# Binding the strands and helices of a YiiD domain

A lone tryptophan sits among the hydrophobic strand residues of the target, a YiiD C-terminal domain-containing protein from Sulfuricurvum. A 74-residue minibinder laid its second helix across this surface and paired a strand with the target on either side. All structures and outcomes here were computed, and none was confirmed by experiment.

Target sequence: MQRLFPDLVGKVIPVLRDSQIKFKKPTTDTIHAIATISDEETETFKTGLDKKGRAMIGVDVELRDESEVVVCIGRFTWFVQVLNV

Starting binder: QRPKRLEETFDLKKLDVEEFARIIKGQGTRISIEFDEPEPPPPGFSKSRVLQLAVALVINRKSLFKLLFKIFNQ

Modelled complex:
């Protein structure tokens, strides 16, 4: 991940605390993946980072095949700490 | 502010499943898994689950880091 966002190296420590995943249908084809972070959780997350230098946030994932069938759903919960706080 | 949404397409035939399996094993994260399908899985199902998990891990991490980038570079 640091390869995509080098400006974050040395600024934050993200830890994936929990991964919940449900496999609904096997696939070997193209997958359309969607990751979403809610606005409400984003505001709580920003506040925690600002006031305490650390916060939790969840990322919701949905994978669909080319027929729009949901093949997998997941929720990933991150703990993020700001360095030098 | 709009929802932080990232959408990406993955071609599972081009993914190296063994490389992603090593990445998953190297993570210090706890993974809770549920299945809708009956057990035991059909042949090839284990590859599909590994690849789906790999895709889910890639996109969720990318989504988080895009959010962090926006927060720390605004």

Each trial made two binder mutations in the baseline, the best design up to that point.

## The second helix

In trial 1, with Glu37 to Ala and Phe69 to Trp, the binder was predicted to bind about as strongly, so the baseline stood. Loop residue Glu37 had only grazed the target. At helix position 69, either ring rested on target Phe5, and the larger one found no additional steady partner.

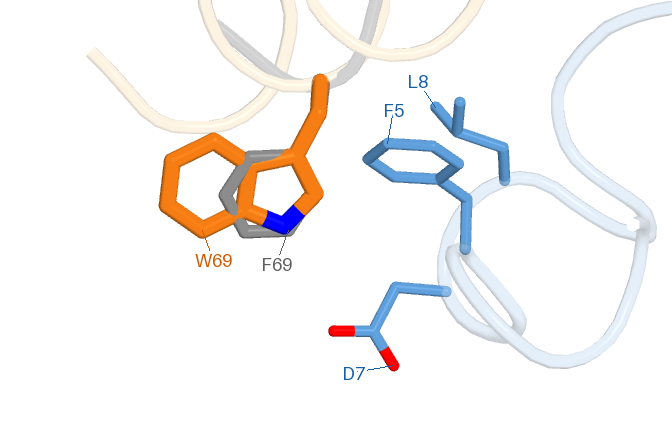
Phe69 to Trp near target Phe5, Asp7 and Leu8, with the old side chain gray, the new one orange and target residues blue. Throughout, dashed lines are the polar contacts of just the one model drawn; some don't hold up in repeat predictions, and the text doesn't count them.

Predicted affinity after trial 2, Ser48 to Met and Ile71 to Trp, was essentially unchanged, and neither was kept. Met48 gave up a hydrogen bond to the backbone of target Thr27 and lay against Thr27 and Thr28. Trp71 left target Phe45 but reached Leu49 and Val82 and hydrogen-bonded to Asp50. Gains and losses may have cancelled.

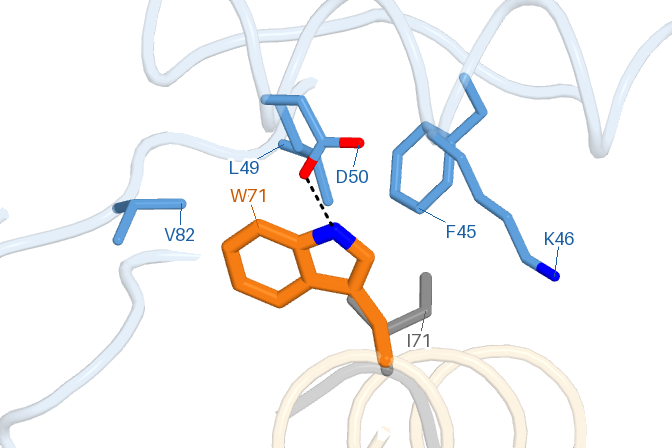
Ile71 to Trp among target Phe45, Lys46, Leu49, Asp50 and Val82.

According to the model, trial 3, Arg49 to Gln and Ile59 to Val, left binding much the same, and the baseline stayed. Position 49 still met target Phe23. The shorter Val59 lost target Ile34 but held Ala33, Ala35 and Val61, apparently enough for this hydrophobic patch.

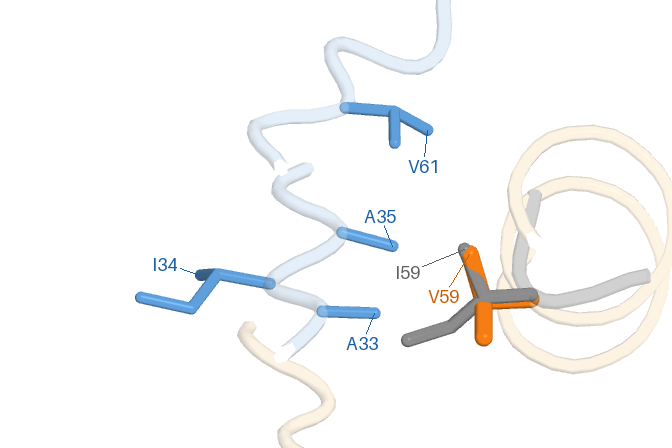
Ile59 to Val beside target Ala33, Ile34, Ala35 and Val61.

With Gln52 to Asn and Leu57 to Pro in trial 4, the binder was predicted to bind far less strongly, and both were discarded. Gln52 had hydrogen-bonded to the backbone of target Lys25, and Leu57 had touched target Phe76. The variant could not be placed reliably. Proline may have disrupted the helix, although the shortening at position 52 could also have contributed.

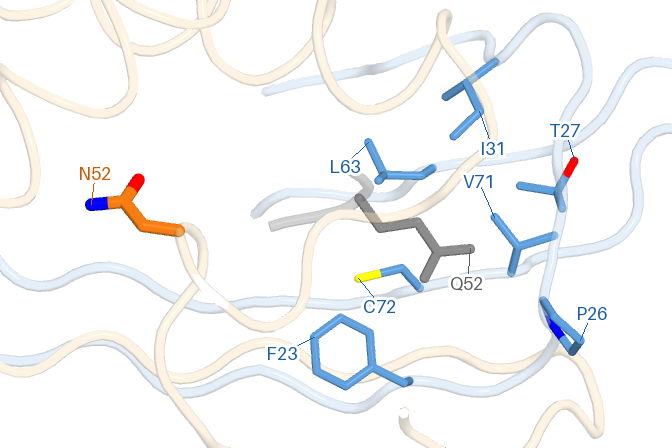
Gln52 to Asn, overlaid on the earlier pose, near target Phe23, Thr27, Leu63 and Cys72.

Modelled affinity after trial 5, Leu67 to Phe and Phe72 to Tyr, was about the same, leaving the baseline in place. Both positions kept their partners, while Phe67 added target Ile57 and Tyr72 added target Leu49. Extra contact alone did not make a better design.

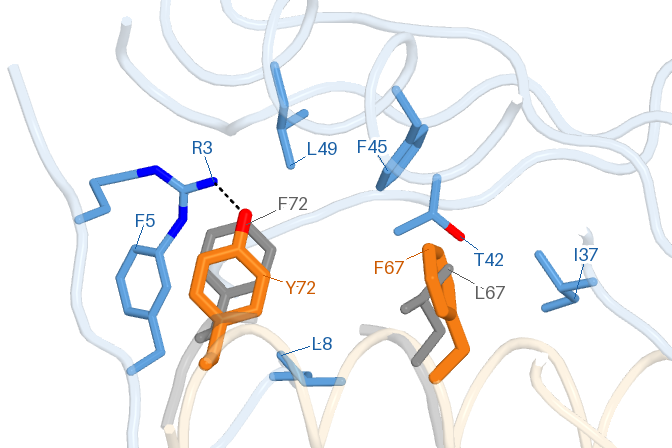
Leu67 to Phe and Phe72 to Tyr near target Leu8, Ile37, Phe45 and Leu49.

## The paired strands and their neighbours

In the model, trial 6, Arg2 to Phe and Asp36 to Glu, increased binding, and both entered the baseline. Arg2 had only brushed target Asp39, whereas Phe2 hydrogen-bonded to it through its backbone. Just past the second strand, Glu36 kept the salt bridge to target Lys24 but lost the one to Lys22. Binder Ser32 also gained contact with target Gln20. Neither mutation could be credited alone.

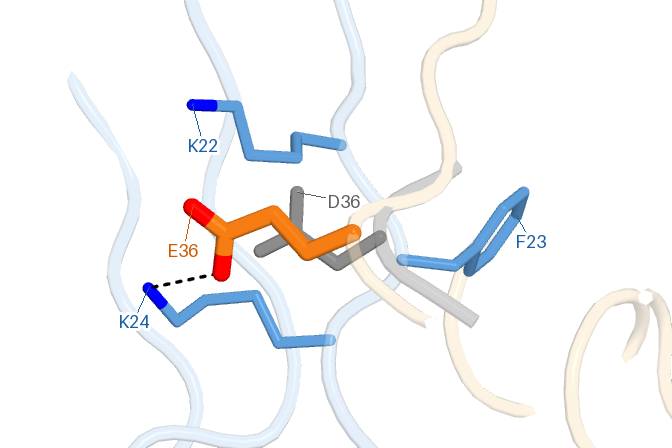
Asp36 to Glu beside target Lys22, Phe23 and Lys24.

Given Ser32 to Asn and Asn60 to Ser in trial 7, the binder was expected to bind about as strongly, and neither was adopted. Position 32 lost its backbone pairing with target Ser19 and Ile21, and position 60 its hydrogen bond to target Trp78. New packing elsewhere, including binder Leu53 against target Phe76, may have compensated.

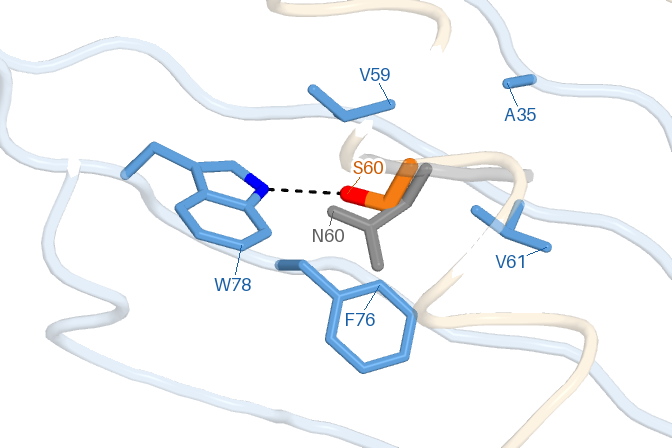
Asn60 to Ser near target Val59, Phe76 and Trp78.

Computed affinity after trial 8, Phe10 to Met and Val55 to Thr, was reduced, so the baseline held. In the first strand, Met10 stayed paired with target Ile31 but no longer covered Ala33. In the helix, the more polar Thr55 lost target Leu63. Either loss of hydrophobic contact could have been responsible.

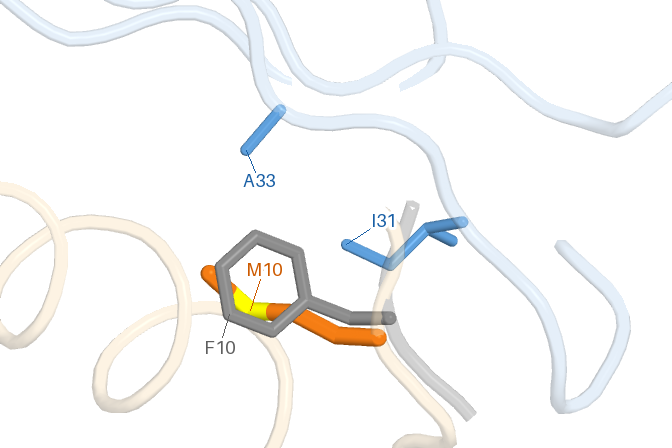
Phe10 to Met beside target Ile31 and Ala33.

According to the model, trial 9, Gln52 to Met and Leu67 to Met, left binding about level, and both were dropped. Met52 could not keep the hydrogen bond to target Lys25, but retained Phe23 and Leu63 and reached Val71. Met67 exchanged target Thr42 for Ile57. Both sites seemed to tolerate a flexible hydrophobic chain.

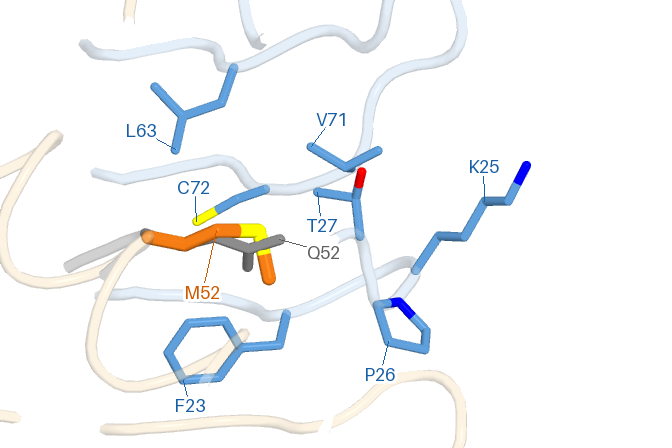
Gln52 to Met near target Phe23, Lys25, Leu63 and Val71.

With Ile33 to Phe and Phe45 to Tyr in trial 10, the binder was predicted to bind much as before, and the baseline remained. Phe33 covered target Ile21 and Phe23 just as isoleucine had. In the binder's loop, Tyr45 slipped off target Pro26 at no evident net cost.

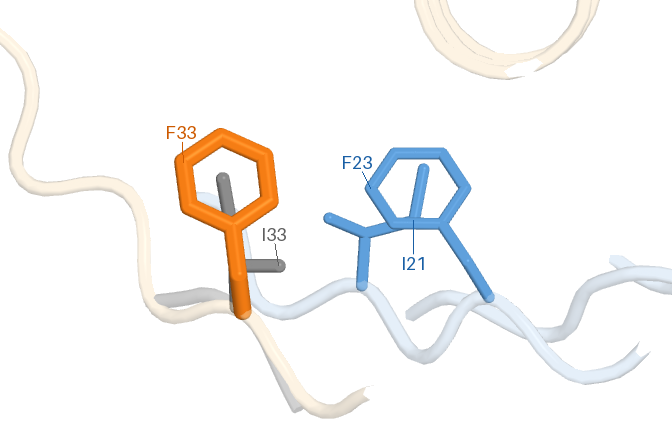
Ile33 to Phe against target Ile21 and Phe23.

Predicted affinity after trial 11, Ile31 to Val and Ser63 to Asp, was sharply reduced, and the pair was rejected. Val31 still touched target Ser19, while binder Gln52 lost target Thr27. Ser63 had lain close to target Ala35, Ile37 and Val59, and Asp63 made no lasting contact. These small shifts hardly explained the drop, though a charge beside that nonpolar patch may have been costly.

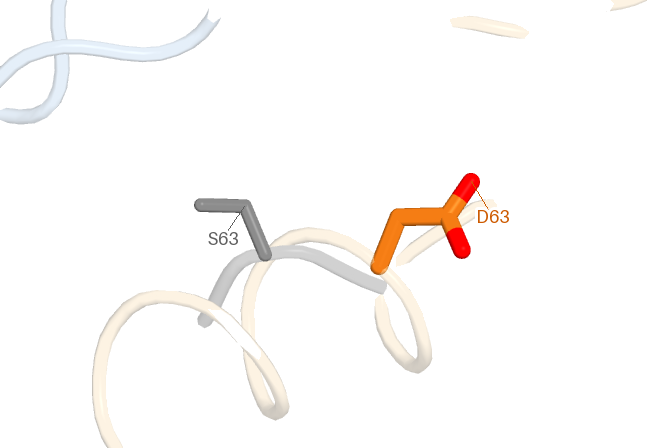
Ser63 to Asp, with the old binder overlaid on the new pose and no target residue near enough to draw.

In the model, trial 12, Pro3 to Tyr and Gln52 to Arg, increased binding, and both were carried forward. Tyr3 only skimmed target Asp39. Arg52 kept the hydrogen bond to the backbone of target Lys25 and added one to that of Val71, while still lying against Phe23, Leu63 and Cys72. Arginine's length and multiple donors plausibly suited this bridge, although its effect was not isolated.

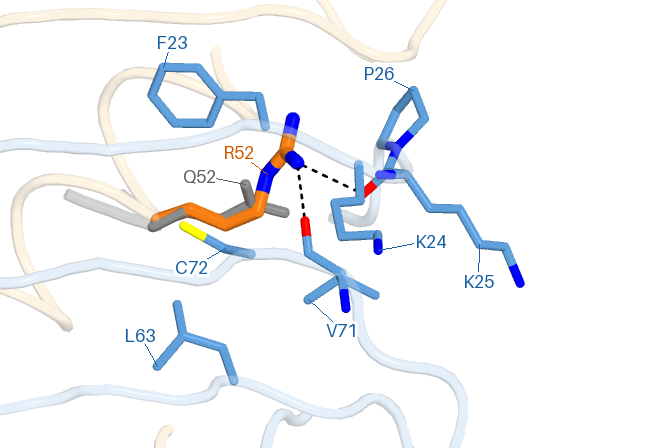
Gln52 to Arg among target Phe23, Lys25, Leu63, Val71 and Cys72.

## The rim of the interface

Given Glu7 to Asp and Phe65 to Val in trial 13, the binder was expected to bind far more weakly, and neither was kept. Glu7 had rested on target Ile34, and Phe65 on target Phe5 and Pro14. No dependable pose emerged, so loss of the ring's reach was only one possible cause, alongside aspartate's poor fit in strands.

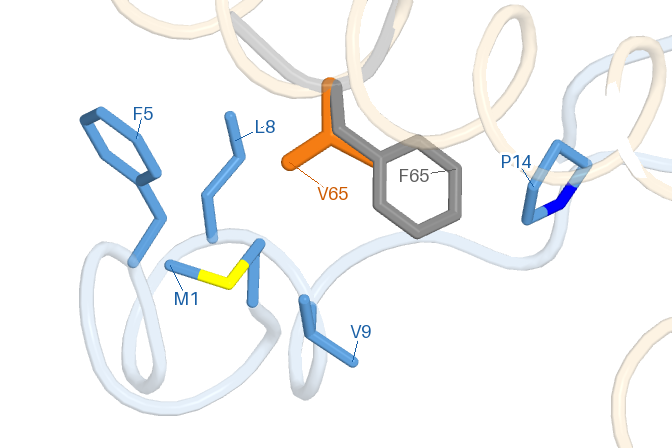
Phe65 to Val near target Phe5, Leu8 and Pro14.

Modelled affinity after trial 14, Phe10 to Ile and Pro42 to Ala, was greatly reduced, so the baseline stood. Like methionine earlier, Ile10 kept its backbone pairing but lost target Ala33, and nearby binder Leu12 again left target Thr27. Ala42 lost proline's contact with target Pro26. The repeated pattern suggested that the Phe10 ring mattered, though it was never replaced alone.

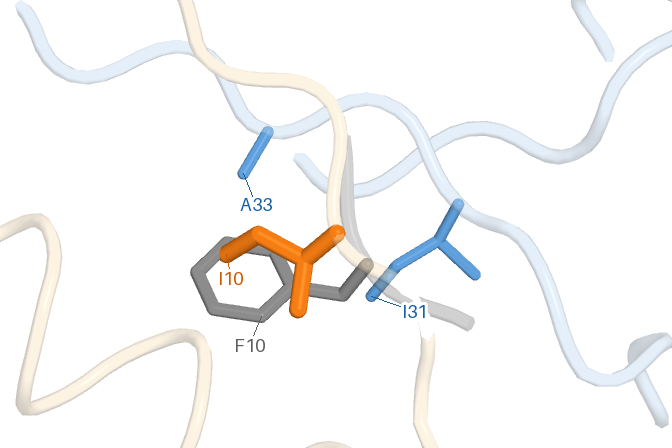
Phe10 to Ile beside target Ile31 and Ala33.

According to the model, trial 15, Glu7 to Gln and Thr29 to Gly, increased binding, and both joined the baseline. Gln7 stayed on target Ile34 without the charge. Gly29 gave up threonine's hydrogen bonds to the backbone of target Leu16, Arg17 and Asp18. The contacts did not explain the gain, but glycine may have eased the turn into the second strand.

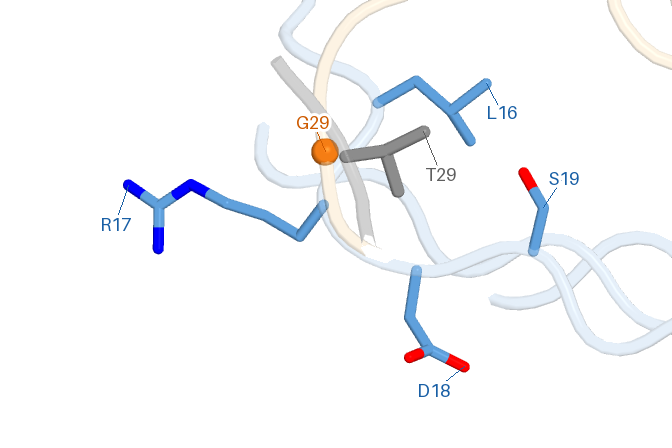
Thr29 to Gly near target Leu16, Arg17, Asp18 and Ser19.

With Gln1 to Ser and Phe72 to Arg in trial 16, the binder was predicted to bind far less strongly, and both were discarded. Gln1 had scarcely met target Asp39, whereas Phe72 had nestled among target Leu8, Val12, Leu49 and Val82. The variant's placement was uncertain, but a charge in that hydrophobic pocket seemed the likelier cause.

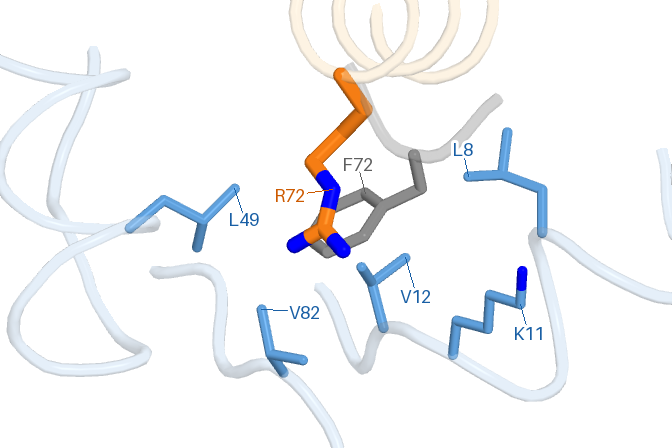
Phe72 to Arg among target Leu8, Lys11, Val12, Leu49 and Val82.

## The whole interface

The best design came from trial 15 and was predicted to bind far better than the start. It carried Arg2 to Phe, Pro3 to Tyr, Glu7 to Gln, Thr29 to Gly, Asp36 to Glu and Gln52 to Arg.

Final binder: QFYKRLQETFDLKKLDVEEFARIIKGQGGRISIEFEEPEPPPPGFSKSRVLRLAVALVINRKSLFKLLFKIFNQ

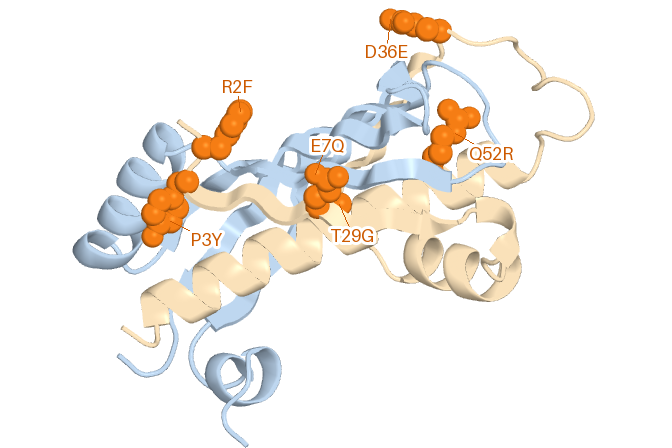
The final complex, with the target pale blue, the binder pale orange and side chains that differ from the start as orange spheres.

The predictions favored a binder with strands paired along target Ile31 through Ile37 and Arg17 through Phe23, and a largely hydrophobic helix face over target Val61, Leu63, Phe76 and Trp78. They favored aromatic rings at binder positions 10, 65 and 72, nonpolar side chains at 55 and 59, an acid at 36 beside the target's lysines, and arginine at 52 to bridge the target's backbone. Glutamine at 7 and glycine at 29 were favored together.

Because mutations came in pairs, these preferences remained inferences. Extra bulk at binder positions 33, 67, 69 and 71 brought no predicted gain. The predictions argued against proline within the helix, charge at 63 or 72, and replacing the rings at 10 and 65 with smaller side chains.